A site that mixes exposed hydrophobic groups with charged ones poses a double problem: a binder must cover the former without stranding the latter away from water or a polar partner. The target here, a protein adenylyltransferase, presented such a surface across helices and a neighbouring strand.

Target sequence: MHPLICEKISEIARVARRRRVRRLGIFGSATSDRFDPAASDIDFVVEFEPMTPAEHAEAYFGLAEDLARLFCRKIDLVERSAIRNPIFRESVEGTCKDVYAVA

Starting antibody Fv: VH: QVQLVQSGAEVKKPGASVKVSCKASGYTFTIYPINWMRQAPGQGLEWMGWIYAEFDLITYADKFQGRVTFTLDTSISTAYMELSRLRSDDTAVYYCARQGSYFDPTGTTFDIWGQGTLVTVSS VL: DVVMTQSPLSLPVTLGQPASISCRSSQSLVLLGGDNDLHWYLQKPGQSPQLLIYLASNRFSGVPDRFSGSGSGTDFTLKISRVEAEDVGVYYCMQNKNNLATFGQGTKLEIK

Here is the predicted structure of the unmutated complex.
């Protein structure tokens, strides 16, 4: 896991808890040697606690904004339950590393 | 009760290594990071690094990079710090401390400390 | 590296009088959401450090209310409203904003 993620792991937890996240992971280049800490986007995969559609929209967009501010860069936020493509799902699960999970 | 119990005092020669143990009890060991500090006689606290089993994270302070190694044995809830190529200025009390977990509002503080382990390095 | 600078380094005080300790950081300690990642510890003679104040101003469990913390950004203060004999020891501020913790030099509080 890249040192940039290690530096932010505690603040990720504060943000995730505030947004009612159940599980948050990183995937793709952020889990590999190809990650460029100056330029690379960070790909996140998320599962939320159960909530109303209005609460869910607020949590999703708020989390995306919070993570972008925290890392000072573009991030992509993918909801695990919304992944339809089985090839993409397998790729996410094959590279995913947890950075937050509710015990 | 939540506690960290460290191994006993050590006396070493320059060039040797020391391994200090830190046994946790009373809480779920793997979801709380362990930080290591030291304190030379009459001096302040110095952070050496941390290990976080839940997410497989380890960070060593730059000063100790290459000489210190942190390990865990989760089956006995024990953390270890090994410092190699000891010098006389490594004489200090070494502390382990639990960092708060991700669900805890004190999640960047060290809320439980071990009793300390005196390591004396002398020729 | 975030440098933490405490003032004073030696603080003789009369029992029952107030005490004040300053801590400055070389960088802002403000987290996303507005909290300040600044914590205070007391190391009593012959003991391990113990947490007093977290996130600049919150007292840890069991800490008497004569202890209070304040400040934001780079400037922080620990106050003791009425010093008691049990308050003797070395006080440290600490930041851990990026999980690269650093401590101040310590302030030795003594009864004069």
């Amino acid at each position: 896991m890249h040192p940039l993620i290690c530096e932010k792991i505690s603040e990720i937890a504060r943000v995730a808890r505030r947004r009612r996240v159940r599980r948050l992971g990183i995937f793709g280049s952020a889990t590999s040697d190809r990650f460029d800490p100056a330029a690379s986007d960070i790909d996140f995969v998320v599962e939320f606690e159960p909530m109303t559609p209005a609460e869910h929209a607020e949590a999703y967009f708020g989390l995306a904004e919070d993570l972008a501010r925290l890392f000072c860069r573009k991030i992509d936020l993918v909801e695990r339950s919304a992944i339809r493509n089985p090839i993409f799902r397998e790729s996410v699960e094959g590279t995913c590393k947890d950075v937050y999970a509710v015990a | 009760q939540v506690q960290l119990v460290q191994s006993g005092a050590e006396v070493k020669k320059p060039g040797a290594s020391v391994k200090v143990s830190c046994k946790a009890s009373g809480y779920t060991f793997t979801i709380y990071p362990i930080n290591w500090m030291r304190q030379a006689p009459g001096q302040g606290l110095e952070w050496m690094g941390w290990i976080y089993a839940e997410f497989d994270l380890i960070t060593y302070a730059d000063k100790f990079q290459g000489r210190v190694t942190f390990t865990l044995d989760t089956s006995i809830s024990t953390a270890y710090m090994e410092l190699s190529r000891l010098r006389s200025d490594d004489t200090a009390v070494y502390y382990c401390a639990r960092q708060g977990s991700y669900f805890d509002p004190t999640g960047t503080t060290f809320d439980i400390w071990g009793q300390g382990t005196l390591v004396t390095v002398s020729s | 590296d975030v440098v933490m600078t405490q003032s004073p380094l030696s603080l003789p005080v009369t029992l029952g009088q107030p005490a004040s300790i300053s801590c400055r950081s070389s960088q802002s300690l403000v987290l996303l959401g507005g909290d300040n990642d600044l914590h205070w510890y007391l190391q009593k003679p012959g003991q391990s450090p113990q947490l007093l104040i977290y996130l600049a101003s919150n007292r840890f469990s069991g800490v008497p209310d004569r202890f209070s913390g304040s400040g934001s950004g780079t400037d922080f203060t620990l106050k003791i409203s009425r010093v008691e004999a049990e308050d003797v020891g070395v006080y440290y501020c600490m930041q851990n904003k990026n999980n690269l913790a650093t401590f101040g030099q310590g302030t030795k509080l003594e009864i004069k």

All structures and outcomes below were computed, and none was tested by experiment. Numbering is sequential along each chain; binder residues are marked VH or VL, and unmarked residues belong to the target.

The first step put tyrosine in place of VH Phe103, which made a backbone hydrogen bond to Arg17, and aspartate in place of VL Gly33, which had no lasting contact. Introducing these mutations greatly raised predicted affinity, and the variant became the running best. The tyrosine kept that bond, met Val102 and bonded to the Ala103 backbone, while the aspartate formed salt bridges with Arg14 and Arg18. Charge pairing plausibly helped, although neither mutation was tested alone.

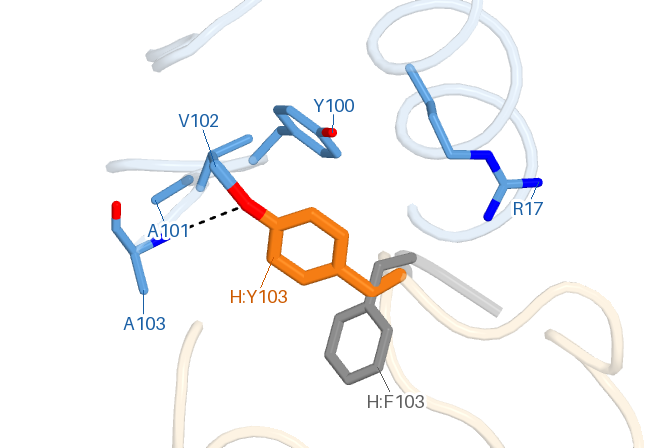
Tyrosine (orange) in place of VH Phe103 (gray), with target Arg17, Val102 and Ala103 in blue. These views use one predicted model apiece and draw its polar contacts as dashes; the discussion ignores those that don't recur across predictions.

The next step put tyrosine in place of VH Thr59, which grazed Cys6, and asparagine in place of VL Asp33, the partner of Arg14 and Arg18. This variant was predicted to bind far more weakly than the running best. It could not be placed reliably, but a neutral amide would presumably forfeit both salt bridges.

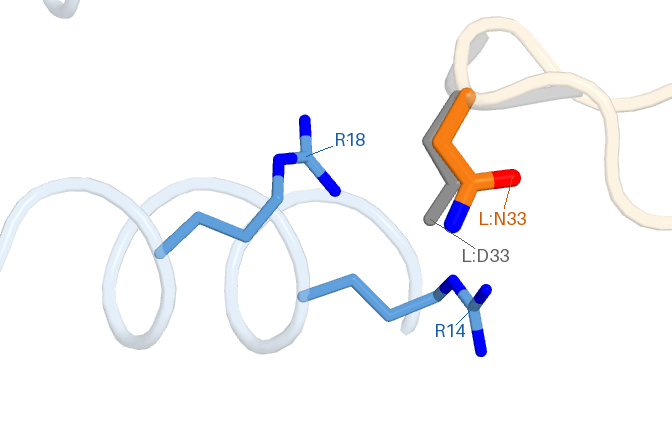
Asparagine in place of VL Asp33, overlaid on the earlier pose beside Arg14 and Arg18.

Leucine in place of VH Tyr103, which contacted Arg17, Val102 and Ala103, was evaluated with isoleucine in place of VL Leu32, which contacted Glu11, Asp66 and Arg69. The resulting binder was modelled as tighter and became the running best. VH Leu103 only brushed Arg17, whereas VL Ile32 exchanged Asp66 for Leu70 and added a backbone hydrogen bond to Arg69. The gain may therefore have come from better seating of the VL loop.

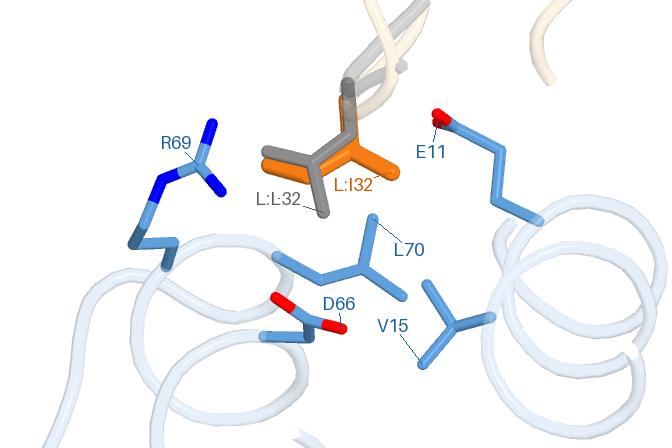
Isoleucine in place of VL Leu32, near Glu11, Asp66, Arg69 and Leu70.

Next came tyrosine in place of VL Ile32, which lay against Arg69 and Leu70, and glutamate in place of the salt-bridging VL Asp33. Introducing them sharply lowered predicted affinity. The tyrosine added contacts with Val15 and Asp66, but the glutamate bridged neither Arg14 nor Arg18, and VL Asp35 lost its own bridge to Arg14. Conserving charge was apparently insufficient once larger side chains altered the loop's fit.

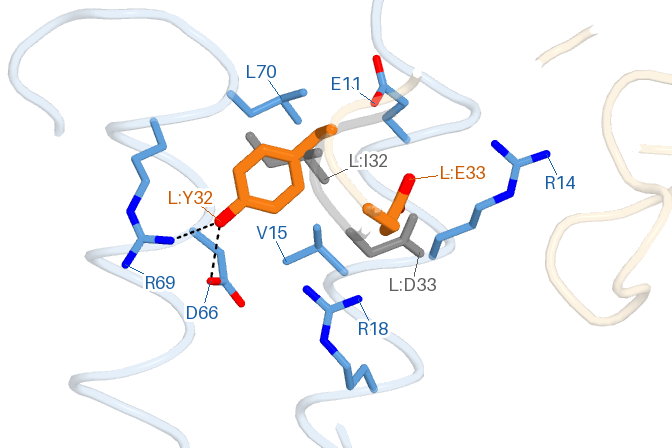
Tyrosine in place of VL Ile32 and glutamate in place of VL Asp33, near Arg14, Arg18 and Asp66.

Serine in place of VH Thr108, at the edge of Ser10, accompanied phenylalanine in place of VL Leu31, which rested against Glu11 and Arg14. The variant was computed to be a much weaker binder than the running best. No dependable structure emerged, so crowding of the helix by the ring remained a conjecture.

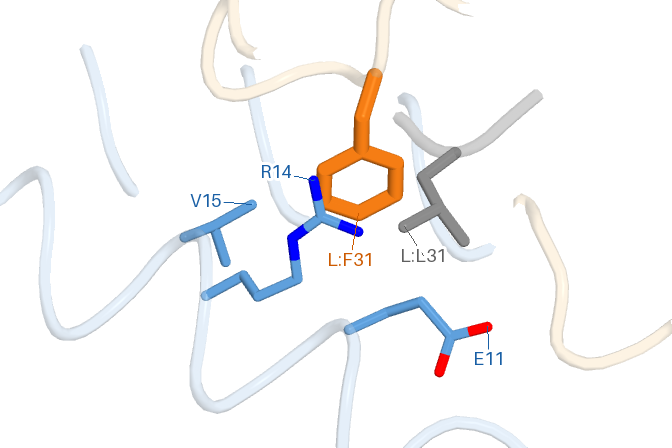
Phenylalanine in place of VL Leu31, near Glu11, Arg14 and Val15.

The following step evaluated tyrosine in place of that same VL Leu31 and isoleucine in place of VH Phe55, which covered Ile9 and the strand from Asp98 to Tyr100. The resulting binder was predicted to be far looser than the running best. Its placement was uncertain; either adding a ring at the helix or removing one at the strand could have spoiled the fit.

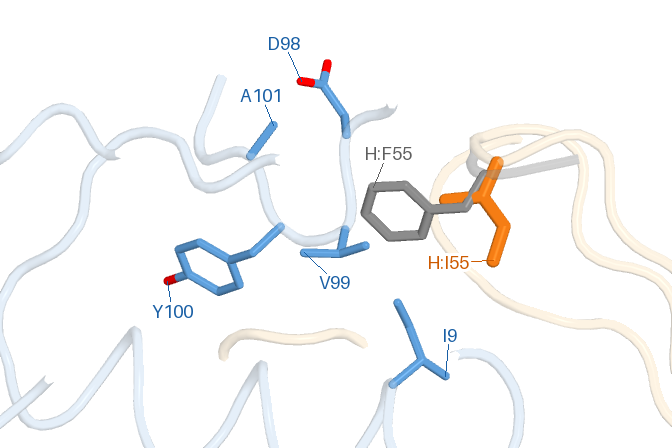
Isoleucine in place of VH Phe55, overlaid on the earlier pose beside Ile9, Asp98, Val99 and Tyr100.

Leucine in place of the strand-covering VH Phe55 was then paired with glycine in place of VH Gln99, which skimmed Ser10. Introducing the pair lowered predicted affinity. The leucine retained Ile9, Asp98 and Val99 but missed Tyr100, and VH Trp50 parted from Ile9. Reduced hydrophobic coverage was a likely cause, though glycine may also have loosened its loop.

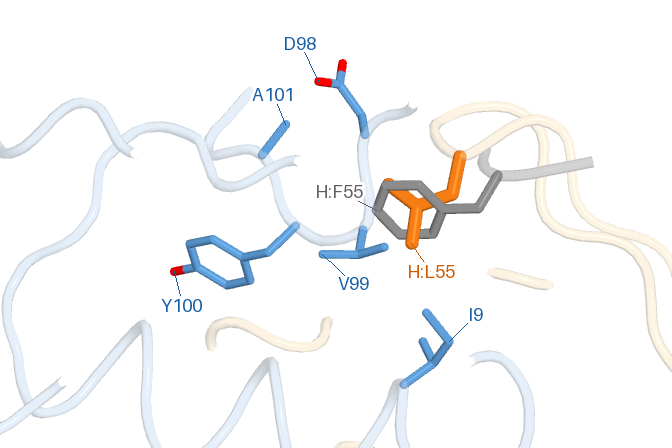
Leucine in place of VH Phe55, near Ile9, Asp98, Val99 and Tyr100.

Another step combined phenylalanine in place of VL Leu31, beside Glu11 and Arg14, with valine in place of VL Ile32, beside Arg69 and Leu70. This variant was expected to bind much more weakly than the running best. Without a trustworthy model of the complex, contacts could not explain why, although the result echoed the earlier rings at VL position 31.

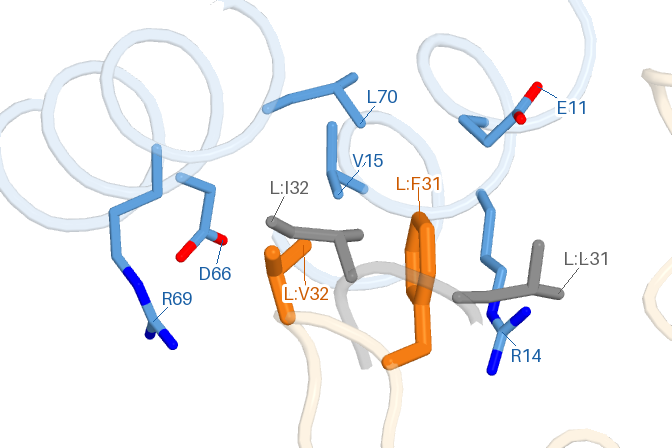
Phenylalanine in place of VL Leu31 and valine in place of VL Ile32, near Glu11, Arg14, Arg69 and Leu70.

Isoleucine in place of VH Leu57, which touched Met1, Cys6 and Ile9, was evaluated with arginine in place of VL Asp33, which paired with Arg14 and Arg18. The resulting binder was modelled as far looser than the running best. It sat differently on the target, with VH Ile57 out of contact and VL Arg33 bridging to Glu93, close to the like-charged Arg89. Repulsion from Arg14 and Arg18 probably disfavored the original arrangement.

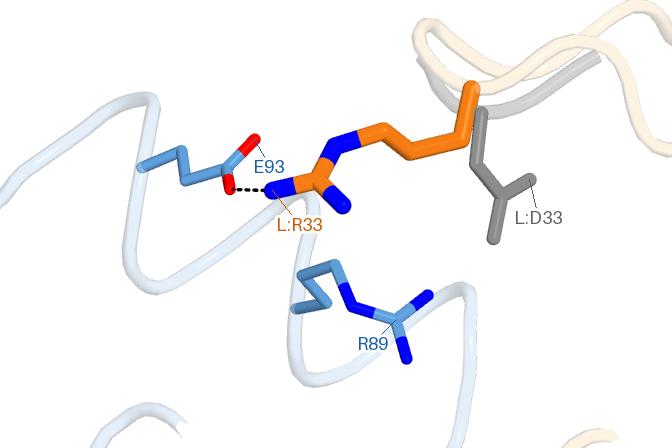
Arginine in place of VL Asp33, near Arg89 and Glu93, with the earlier binder overlaid on the variant's pose.

Histidine in place of VH Thr108, marginally touching Ser10, came with valine in place of VL Asn98, which met Glu7 and hydrogen-bonded to Lys8. Introducing both greatly lowered predicted affinity. The binding geometry was unresolved, but valine could not have kept a side-chain hydrogen bond, and histidine may have been too bulky.

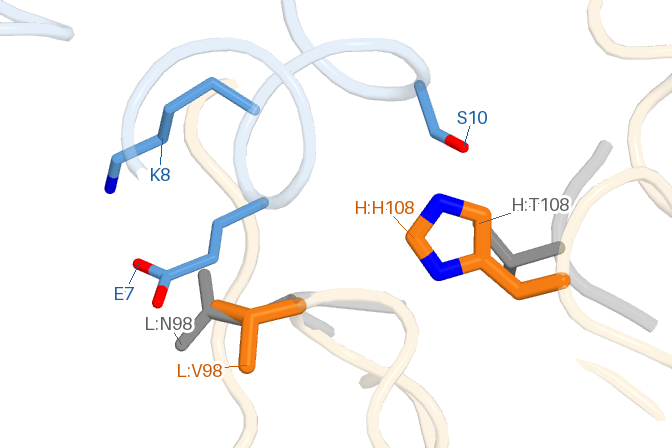
Histidine in place of VH Thr108 and valine in place of VL Asn98, near Glu7, Lys8 and Ser10.

Methionine in place of VH Ala53, which had no persistent contact, joined phenylalanine in place of VL Leu31, the neighbour of Glu11 and Arg14. The variant was a far weaker predicted binder than the running best. The methionine stayed clear of the target, and the ring reached Val15 and Leu70 as well, but the binder shifted: VH Trp50 left Ile9, and VH Phe55 left Asp98 and Val99. Accommodating the ring seemed to cost packing elsewhere.

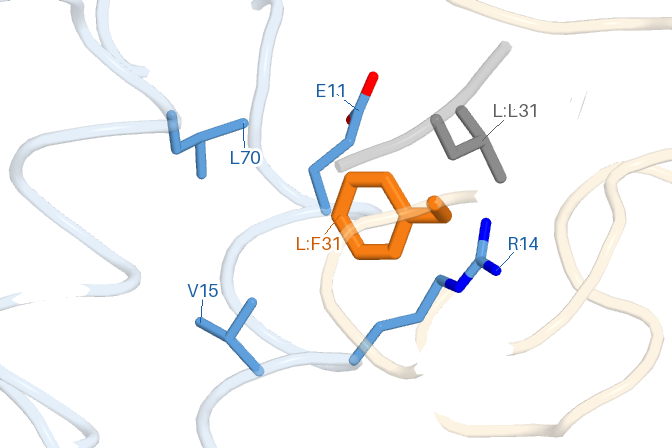
Phenylalanine in place of VL Leu31, near Glu11, Arg14, Val15 and Leu70.

Under evaluation next were tyrosine in place of VL Asp35, salt-bridged to Arg14, and asparagine in place of VL Lys97, which lightly touched Glu7 and Glu11. The resulting binder was predicted to be looser than the running best. The tyrosine only grazed Arg14, and the asparagine made no stable contact. New backbone hydrogen bonds from VH to Arg17 apparently did not repay the lost salt bridge.

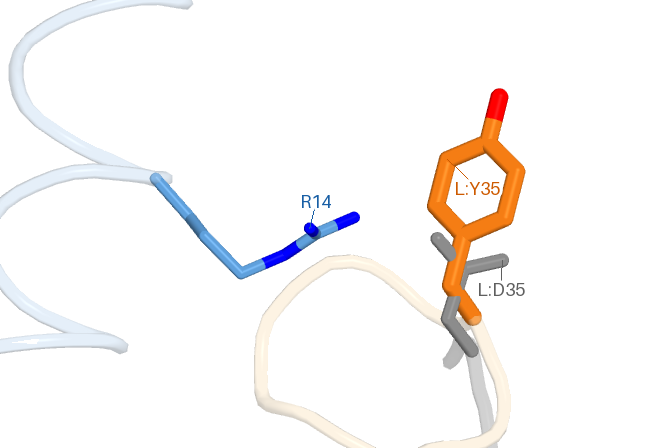
Tyrosine in place of VL Asp35, beside Arg14.

A further step put phenylalanine in place of VH Leu103, scarcely touching Arg17, and arginine in place of VL Ile32, which engaged Glu11, Arg69 and Leu70. Introducing them lowered computed affinity steeply. No reliable arrangement was found. Since the starting design had accommodated this phenylalanine, suspicion fell on the arginine, a positive charge beside Arg69.

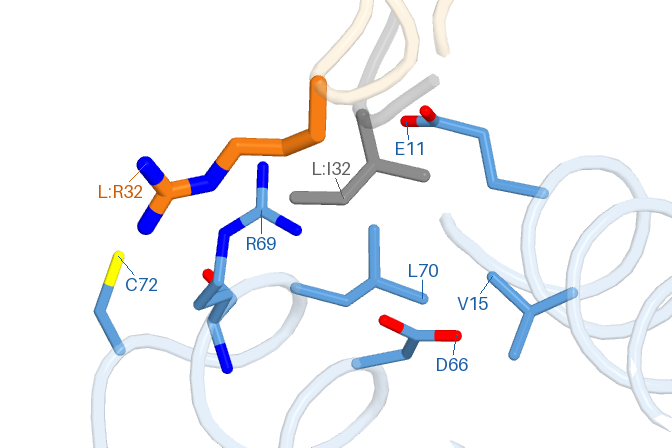
Arginine in place of VL Ile32, overlaid on the earlier pose beside Glu11, Arg69 and Leu70.

Isoleucine in place of VH Tyr102, which bonded to Arg17 and Ala101 and lay along Tyr100 to Val102, was combined with glutamate in place of the arginine-paired VL Asp33. This variant was predicted to be much weaker than the running best. The isoleucine met only Ala13, and the glutamate again touched Arg14 without a salt bridge. Its extra methylene probably misplaced the carboxylate, though the VH mutation may have contributed.

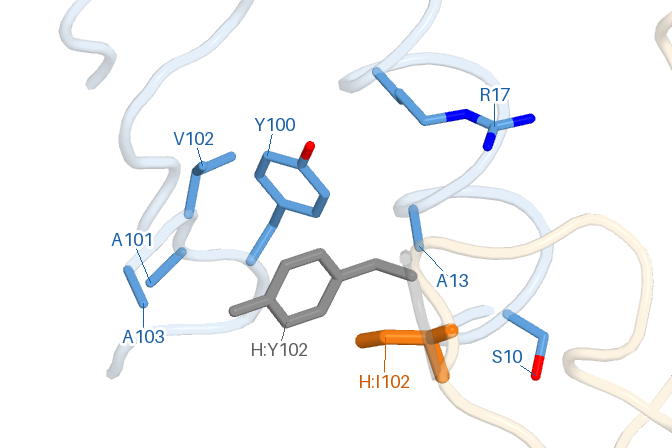
Isoleucine in place of VH Tyr102, near Ala13, Arg17, Tyr100 and Ala101.

Leucine in place of VH Tyr102, with those same contacts, was evaluated alongside arginine in place of VL Leu100, which brushed Glu7. The resulting binder was modelled as tighter and became the running best. VH Leu102 settled against Ile9 and Ser10, and VH Leu103 engaged Arg17 and Tyr100, although VL Asn98 lost its bond to Lys8. VL Arg100 still only brushed Glu7. Closer packing on the helix was a plausible reason, but longer-range attraction between the arginine and Glu7 could not be excluded.

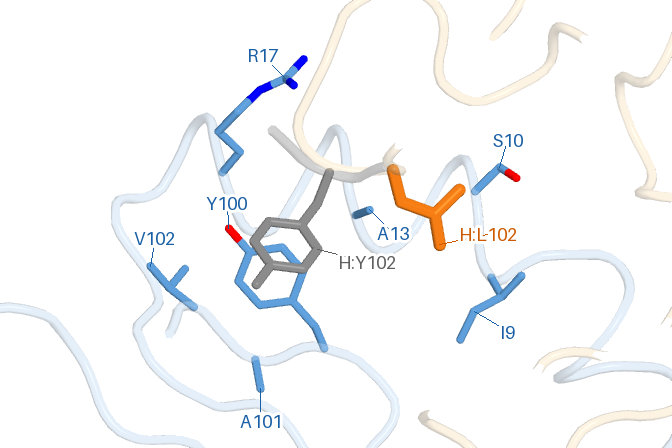
Leucine in place of VH Tyr102, near Ile9, Ser10, Arg17 and Tyr100.

Then came leucine in place of VH Phe55, which covered Asp98 to Tyr100, and glycine in place of VL Asn99, which hydrogen-bonded to Ser10 and the backbone of Cys6 and Glu7. Introducing them greatly reduced predicted affinity. The leucine gained Ile9 and a backbone bond to Lys97 but lost Tyr100, while the glycine kept none of the asparagine's bonds. Losing that polar anchor probably compounded the loss of the ring.

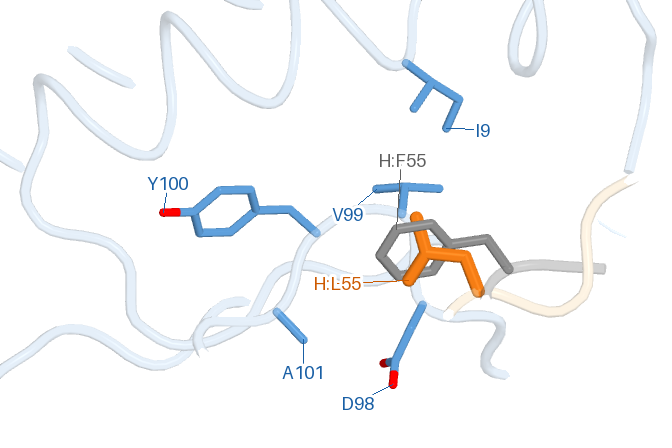
Leucine in place of VH Phe55, beside Ile9 and the strand from Asp98 to Ala101.

Valine in place of VH Phe55, on the same strand contacts, was paired with lysine in place of VL Asn98, now only skimming Glu7. The variant was a weaker predicted binder than the running best. The lysine lay against Glu7, but the valine missed Tyr100, and VH Trp50 and VH Leu57 both lost Ile9, which VH Tyr52 now touched. A smaller side chain again seemed to unsettle the hydrophobic cluster.

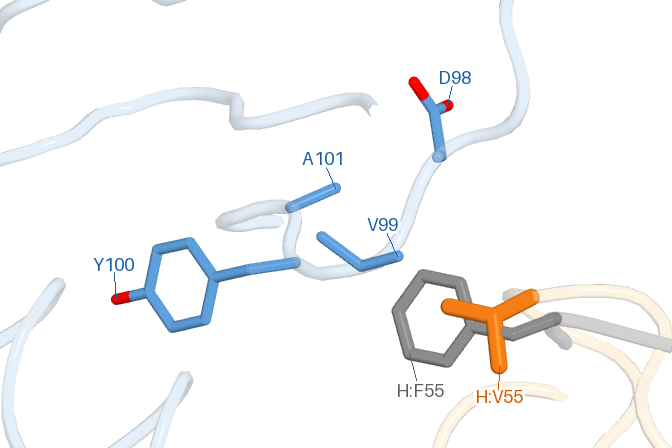
Valine in place of VH Phe55, near Asp98, Val99 and Tyr100.

The best design overall carried leucine in place of both VH Tyr102 and VH Phe103, isoleucine in place of VL Leu32, aspartate in place of VL Gly33 and arginine in place of VL Leu100. Its interface was modelled with confidence, and its predicted binding was far better than that of the start.

Final sequence: VH: QVQLVQSGAEVKKPGASVKVSCKASGYTFTIYPINWMRQAPGQGLEWMGWIYAEFDLITYADKFQGRVTFTLDTSISTAYMELSRLRSDDTAVYYCARQGSLLDPTGTTFDIWGQGTLVTVSS VL: DVVMTQSPLSLPVTLGQPASISCRSSQSLVLIDGDNDLHWYLQKPGQSPQLLIYLASNRFSGVPDRFSGSGSGTDFTLKISRVEAEDVGVYYCMQNKNNRATFGQGTKLEIK

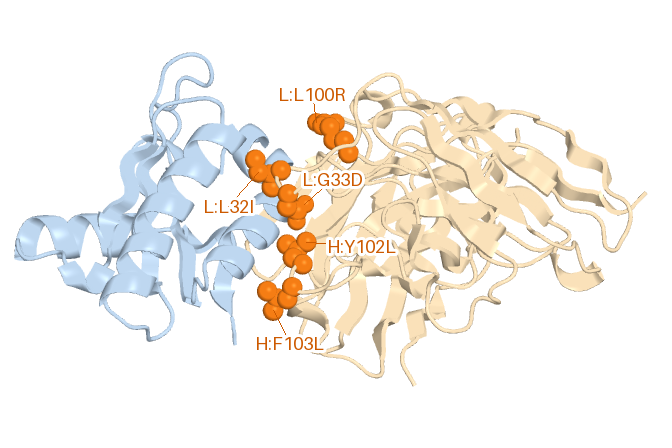
The final complex, with the target pale blue, the binder pale orange and side chains that differ from the start as orange spheres.

In VH, the predictions favored hydrophobic coverage: an aromatic ring at position 55 reaching Tyr100, tryptophan at 50 and leucines at 57 and 102 around Ile9, and leucine at 103 against Tyr100. In VL, they favored aliphatic side chains, leucine at 31 and isoleucine at 32, against the helices, short aspartates at 33 and 35 facing Arg14, and a hydrogen-bonding asparagine at 99 near Cys6 and Ser10. They disfavored variants with rings at VL 31, 32 or 35, arginine at VL 32 or 33, a neutral or longer replacement for VL Asp33, glycine at VL 99, or a smaller side chain at VH 55. Because mutations came in pairs, the preferences that recurred with different partners were the best supported.